# Side-chain choices in a minibinder for an integron cassette protein

The target is a bacterial integron cassette protein, or possibly one domain of it: MKSLKRGKNTSKLEVTNISQHGFWILLSGKEYFLPFEKFPWFKNASIADLTNIKLLHKTHLYWPTLDVDLSTNIIENPENYKLIAS

The starting design is a helical minibinder of 93 residues: MSALELLIRIVRRYVPDPVVRHLVRRFAERKYESVEDMRRYAKKLVTKLYQFGFMDESVAERIIREVEKASEESLERLRAEIKRILEEFEANQ

The predicted pose of the binder on its target:
């Protein structure tokens, strides 16, 4: 049986819920919702792709297998970044 | 100064920042299937640099417009110069 090392991360970054409408992440005690409508790169991603998430420097989230980079500010304020394309 | 030169200057200024290094390394080291693939990723790089606060929106829009019109030679030169900036920074660690 494989060890579940991601659940022991002290930064507490993990994907917590996935639905047909989007998915939730938990980062340092705060939950963020990423709707597929706003972030369409994730809609057809596998569970493995979505859960393969890294925290780079405080608020930089990186999904290696999807080549997606987002900040928590972008997730919370997607309407403020007109260059975000579906 | 041209908008591609402006991008190179921004990268050189901020290469000490590990977010910038992450973003530009992905662009410089990716194997591209076509010029259009490279153009798409150059625009993604500019967009991410803007979104993470390393340039303002009007600068990003200027650079994206030039990337859309850039020749293959100009894009390859951009990629090469970014790779050189990374190598110089890492050599001085």
């Amino acid at each position: 049986m494989k060890s579940l090392k991601r659940g022991k991360n002290t930064s507490k970054l993990e994907v917590t819920n996935i639905s047909q409408h989007g998915f939730w992440i938990l980062l340092s005690g705060k939950e963020y919702f990423l709707p597929f409508e706003k972030f369409p790169w994730f809609k057809n991603a596998s569970i493995a792709d979505l859960t393969n998430i890294k925290l780079l420097h405080k608020t930089h989230l990186y999904w290696p297998t999807l080549d997606v980079d987002l900040s928590t500010n972008i997730i919370e304020n997607p309407e403020n970044y007109k260059l975000i394309a579906s | 100064m041209s908008a591609l030169e402006l991008l190179i200057r921004i990268v050189r200024r901020y290469v000490p920042d590990p977010v910038v290094r992450h973003l530009v390394r992905r662009f410089a080291e990716r194997k591209y299937e076509s010029v259009e693939d490279m153009r798409r990723y150059a625009k993604k790089l500019v967009t991410k640099l803007y979104q993470f606060g390393f340039m303002d929106e009007s600068v990003a829009e200027r650079i994206i417009r030039e990337v859309e019109k850039a020749s293959e030679e100009s894009l390859e030169r951009l990629r090469a110069e970014i790779k050189r900036i990374l190598e110089e920074f890492e050599a001085n660690q």

The site has two neighboring parts. Binder helix 2 lies against target strand residues H60, Y62, D67 and D69 and the loop bearing L56 and H57. Helix 3 also meets the two aspartates and, with helix 4, reaches the target loop running from Y81 to S86.

All structures and binding effects here are model predictions, and experiments might show otherwise. Each step makes substitutions in the reference, the best design so far, and is compared with it.

## Helix 3 and the binder's own fold

Step 1 combines Q51E and F52W. Binder Q51 only grazes target I74, Y81, L83 and I84, while F52 rests on target H60, D69, L70 and S71. The pair is expected to hurt binding. E51 packs against I74, Y81 and L83, but W52 loses D69 and L70. A charge among nonpolar groups or an oversized ring could be responsible.

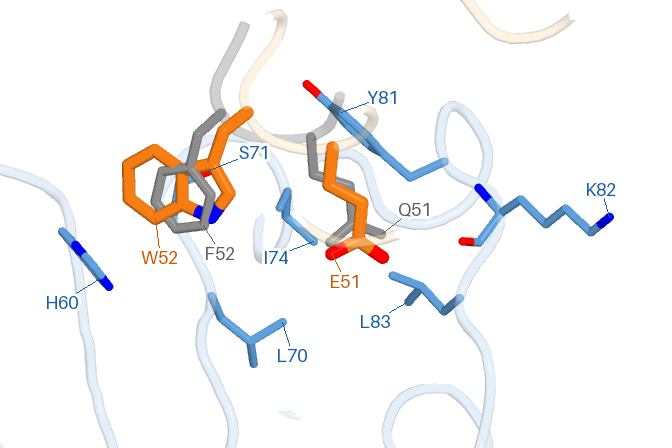
Q51E and F52W near target H60, L70, I74 and Y81, with old side chains gray, new ones orange and target residues blue. In every panel, a dashed line is a polar contact in that particular model; the text counts only contacts that most of the models share.

Step 2, K48Q, replaces a lysine lying against target D69. Computed binding goes down, and no reliable pose emerges. Removing a positive charge beside an aspartate is a plausible cause.

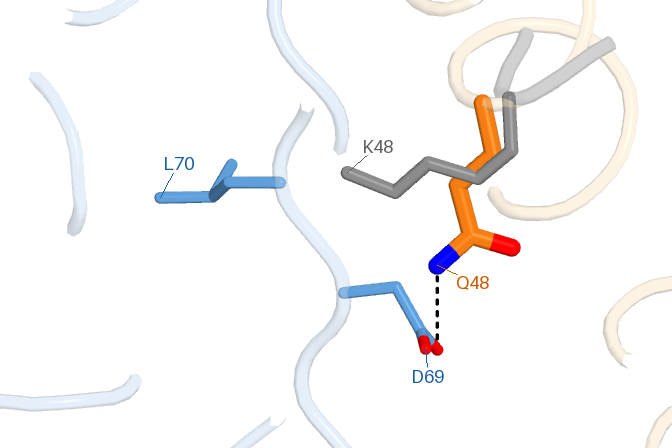
K48Q beside target D69 and L70.

Step 3 makes L7F in helix 1, where the leucine has no lasting contact with the target. The result is a predicted gain, and F7 enters the reference. It too stays off the target, and binder H22 loses its hydrogen bond to target D69, so the contacts do not explain the gain. Better packing within the binder is one possibility.

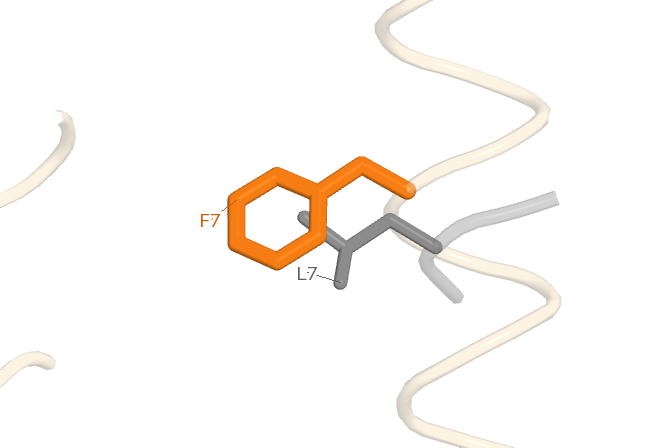
L7F, with no target residue close enough to show.

## Around the target's strands

In step 4, K44V replaces a lysine that forms a salt bridge with target D67. The variant is a poorer predicted binder. V44 just brushes target A85, and binder K48 loses its own bridge to D67, although the H22 hydrogen bond returns. The lost charge pairing probably outweighs that recovery.

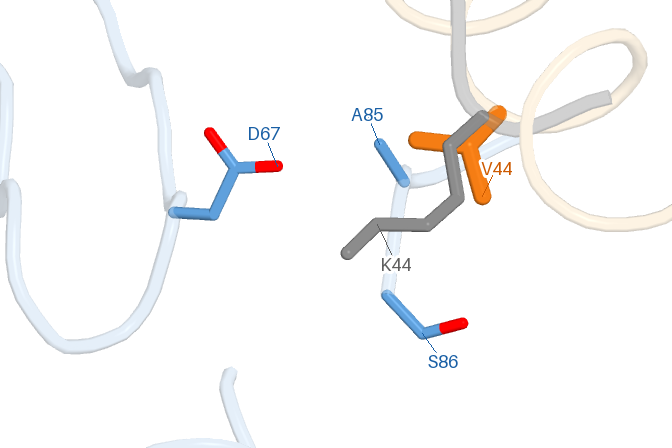
K44V near target D67, A85 and S86.

Step 5 is L23R, at a leucine packed against target D69. The predicted loss is large, with no dependable pose to inspect. Opposite charges alone seem insufficient here, perhaps because arginine is too long or polar for the space.

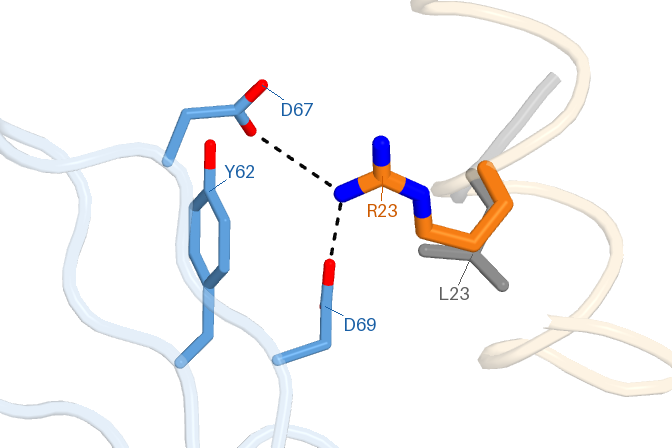
L23R near target Y62, D67 and D69.

Step 6, F52Y, adds a hydroxyl to the ring resting on target H60, D69, L70 and S71. Computed binding falls sharply, and the pose is again uncertain. A snug site with no room for a larger ring would fit both this result and the earlier tryptophan variant.

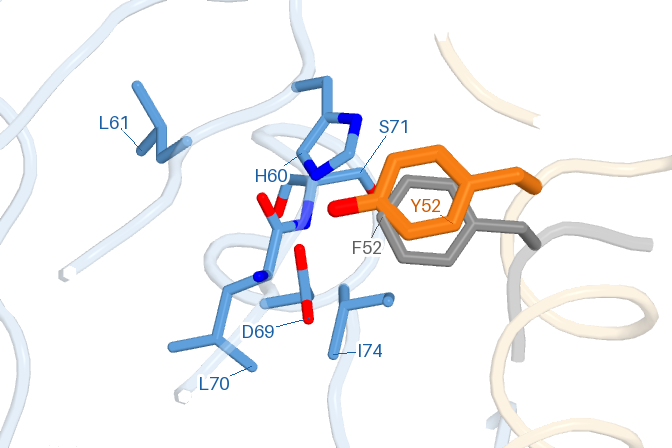
F52Y among target H60, D69, L70, S71 and I74.

## Between Y62 and the Y81–S86 loop

Step 7 makes Q51V. In the current reference, the glutamine touches target I74 and Y81 and hydrogen-bonds to the backbone of L83. Predicted binding is about the same, so Q51 stays. Valine contacts I74, Y81 and I84, and this nonpolar packing may offset the missing hydrogen bond.

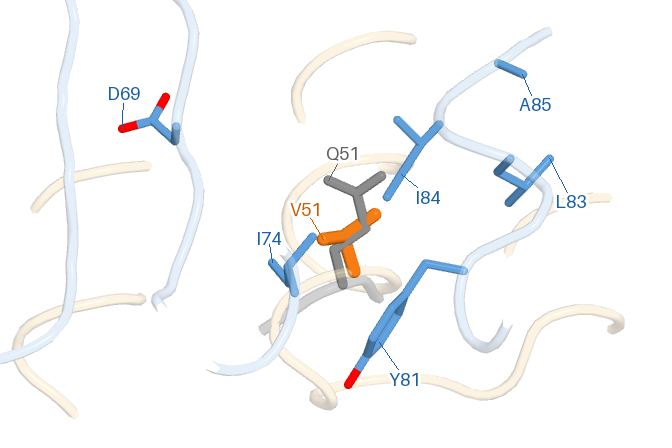
Q51V near target I74, Y81, L83 and I84.

Step 8, R26N, shortens an arginine that packs against and hydrogen-bonds to target Y62 and forms salt bridges with D67 and D69. Computed binding hardly changes, and the reference stands. N26 keeps only the bond to Y62, while binder H22 regains its bond to D69. The arginine's bridges appear dispensable, possibly because binder lysines already serve both aspartates.

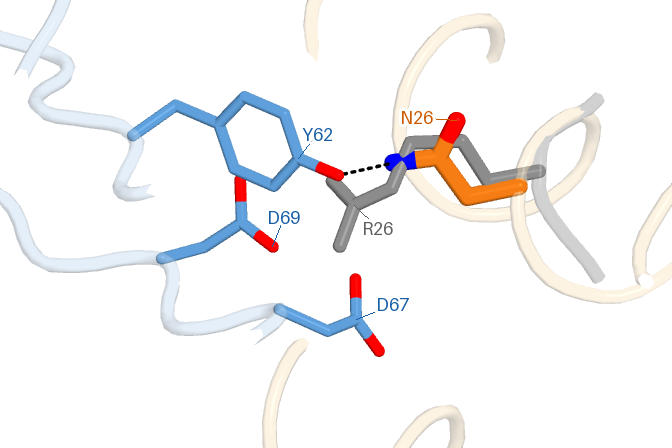
R26N beside target Y62, D67 and D69.

In step 9, T47V alters a threonine lying on target L83, I84 and A85. It is expected to help and is carried forward. Valine keeps those neighbors, binder R40 gains a hydrogen bond to the backbone of target S86, and binder E57 now touches L83. Exchanging a hydroxyl for a methyl preserves the branched shape and probably suits this nonpolar stretch better.

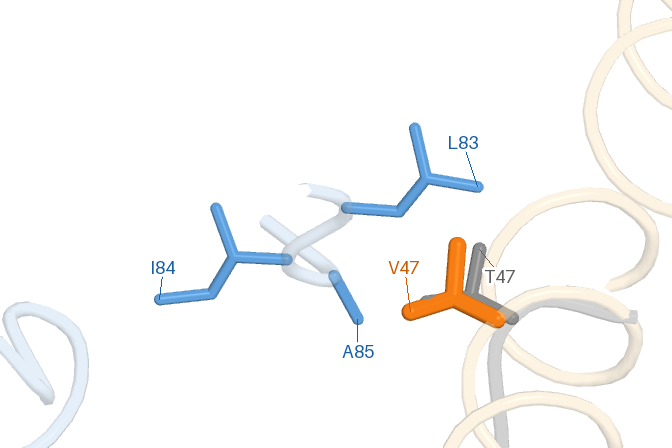
T47V against target L83, I84 and A85.

Step 10 pairs R26I with Q51L. The arginine engages target Y62, D67 and D69, and the glutamine meets I74, Y81 and the L83 backbone. The predicted gain is large, and both substitutions join the reference.

I26 lies on Y62, and L51 on Y81 and I84. Binder Y50 now hydrogen-bonds to the target L83 backbone, V47 reaches target S86, and the H22 bond to D69 returns. The R40 bond disappears, as does packing by binder V19 and Y41. Nonpolar side chains can shield tyrosine rings from water, a likely benefit, but neither substitution can be credited alone.

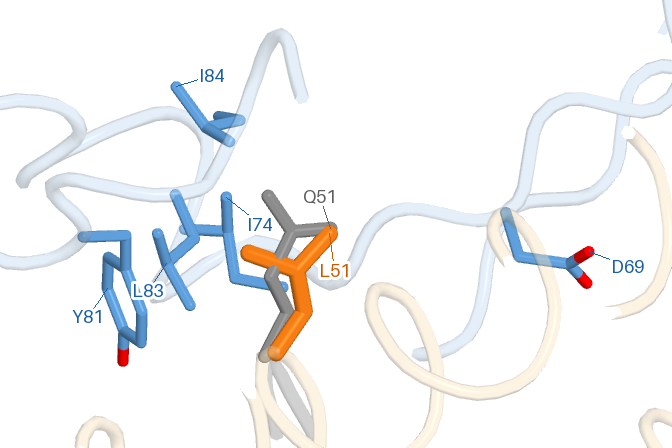
Q51L near target I74, Y81, L83 and I84.

Step 11 combines I26R and E61R, at binder positions touching target Y62 and L83, respectively. The design scores below the reference in predicted binding. R26 recovers its bond to Y62 and its salt bridges, and R61 still touches L83. However, the H22 and Y50 hydrogen bonds and the V47 contact with S86 are lost. Either arginine might shift how the helices sit.

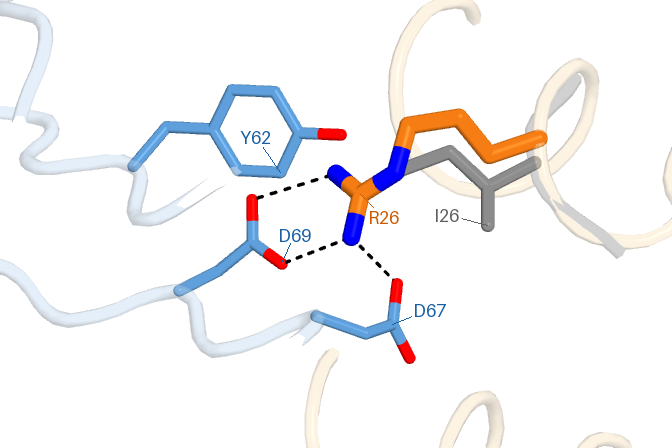
I26R near target Y62, D67 and D69.

Step 12 makes Y41Q and L51Q. Binder Y41 scarcely reaches target D67, while L51 sits on target Y81 and I84. Computed binding drops steeply. Q41 remains marginal and Q51 touches I74, Y81 and I84, but Y50 loses its backbone bond and V47 moves from S86 to L83. This is consistent with a preference for leucine at 51, though Y41 could also matter to the binder's fold.

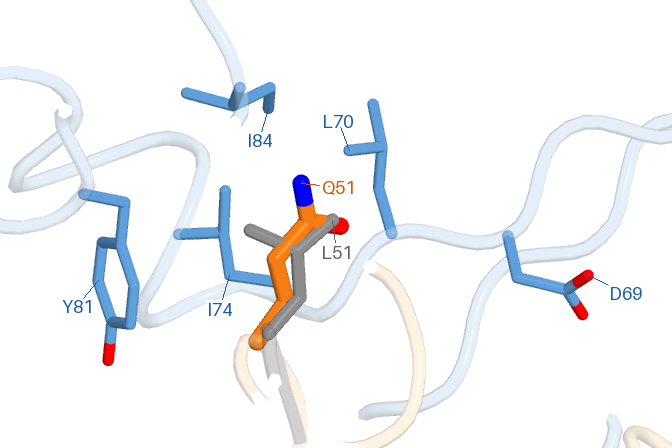
L51Q near target I74, Y81 and I84.

## The H57 loop and the aspartates

Step 13, P18L, replaces a proline packed against target H57. This is a poorer predicted binder. Leucine makes only glancing contact with H57, although binder V19 picks up target H60. Proline's rigid ring may both fit the histidine and set the start of helix 2.

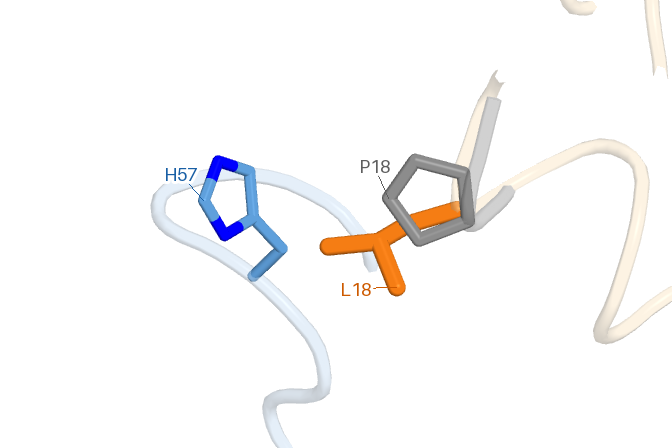
P18L beside target H57.

Step 14 brings two conservative substitutions, Y41F and K48R. Binder Y41 skims target D67, whereas K48 bridges D67 and D69, packs on D69 and hydrogen-bonds to the D67 backbone. Together they give a large predicted loss. F41 stays peripheral, R48 retains only the packing, and binder K44 takes over the backbone bond. Lysine's compact charged tip may fit where arginine's broad one cannot, though Y41F may share the blame.

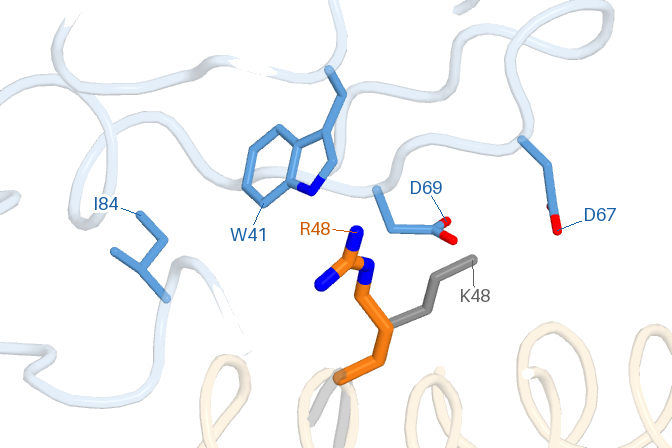
K48R near target D67 and D69.

## Helix 4 and the central contacts

Step 15 makes E57Y, where the binder glutamate lies against target K82 and L83. Computed binding goes down. Tyrosine touches the same residues, but the V47 contact with S86, the Y50 bond to L83 and the E61 contact with L83 all vanish. The bulky ring may displace the loop, and it offers no negative charge to K82.

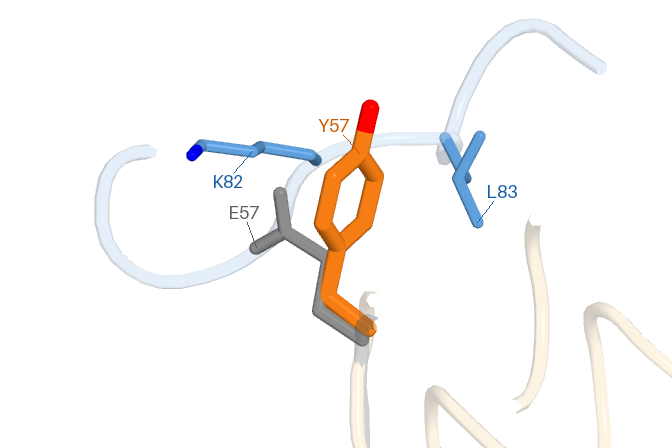
E57Y beside target K82 and L83.

Step 16 joins L23R and L51M, replacing leucines on target D69 and on Y81 and I84, respectively. The pair is expected to hurt badly. R23 bridges D67 and D69, but binder K48 loses its bridge and backbone bond to D67, suggesting competition. M51 trades Y81 for I74. Since L23R alone gave a large predicted loss, this says little about methionine.

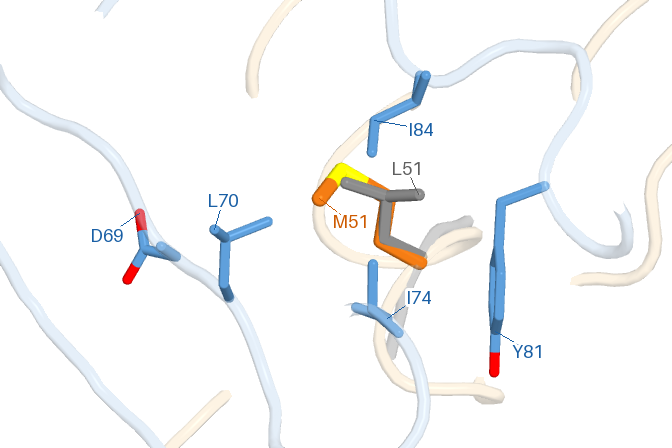
L51M near target I74, Y81 and I84.

In step 17, K44F and E61D alter the lysine paired with target D67 and the glutamate touching target L83. Predicted binding falls far below the reference. Neither new side chain keeps a steady contact, and I26, V47 and Y50 also lose interactions with the target. The missing salt bridge echoes K44V, but the shorter reach of D61 may contribute.

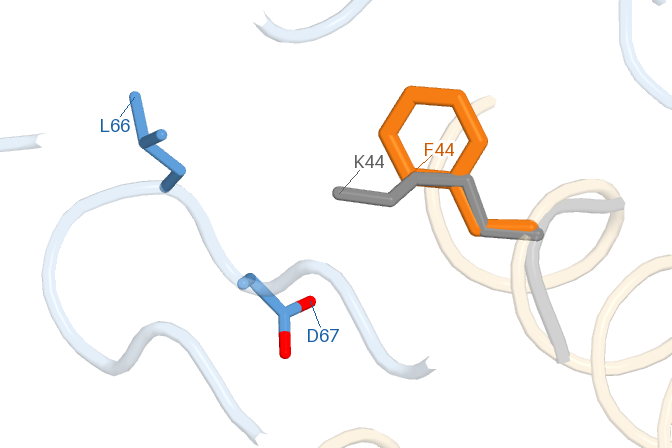
K44F near target L66 and D67.

Step 18, H22I, replaces a histidine that rests on target L56, H60 and Y62 and hydrogen-bonds to D69. The variant is a much poorer predicted binder. Isoleucine keeps L56 and H60 but loses Y62 and D69, and Y50 loses its bond to L83. New contacts from binder L23, Y41 and K44 do not compensate. Histidine's flat, polar ring seems to suit this mixed aromatic and acidic surface.

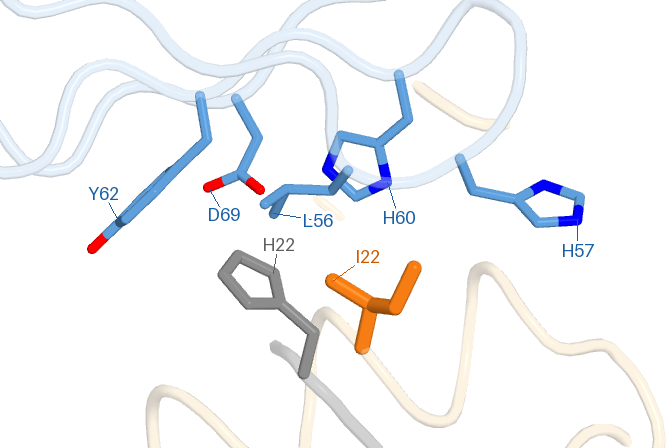
H22I among target L56, H60, Y62 and D69.

## The resulting interface

The best design comes from step 10 and carries L7F, R26I, T47V and Q51L. Its predicted binding is far better than that of the starting design, and its interface is modelled with confidence.

Its sequence is: MSALELFIRIVRRYVPDPVVRHLVRIFAERKYESVEDMRRYAKKLVVKLYLFGFMDESVAERIIREVEKASEESLERLRAEIKRILEEFEANQ

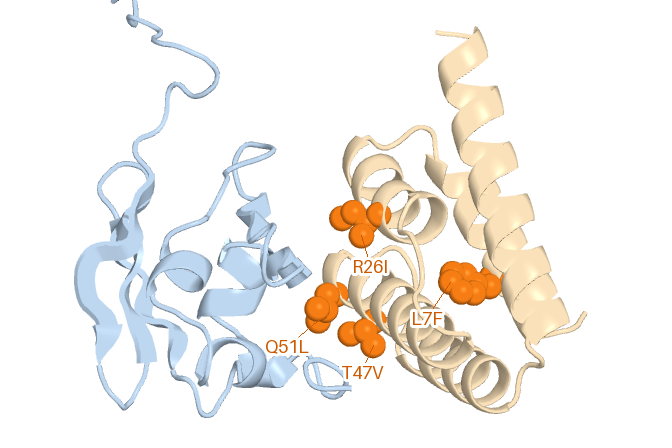
The whole complex, with the target pale blue, the binder pale orange and side chains that differ from the start as orange spheres.

## What this target wants from a binder

Along the target's strands, the predictions favor histidine at binder position 22, leucine at 23 and phenylalanine at 52, with proline at 18 against target H57. Target D67 and D69 are best met by lysines at 44 and 48. Further positive charge is not rewarded: arginine at 23 is strongly disfavored, and at 26 it is dispensable.

On the target's nonpolar surfaces, the predictions favor valine at 47 and, as a pair, isoleucine at 26 and leucine at 51. In the best model, binder Y50 holds the backbone of the Y81–S86 loop, with glutamates at 57 and 61 alongside. Phenylalanine at 7 is favored away from the interface.

The changes to avoid, by these predictions, are enlarging the ring at 52, removing either lysine's charge, exchanging P18 or H22 for an aliphatic residue, and placing tyrosine at 57.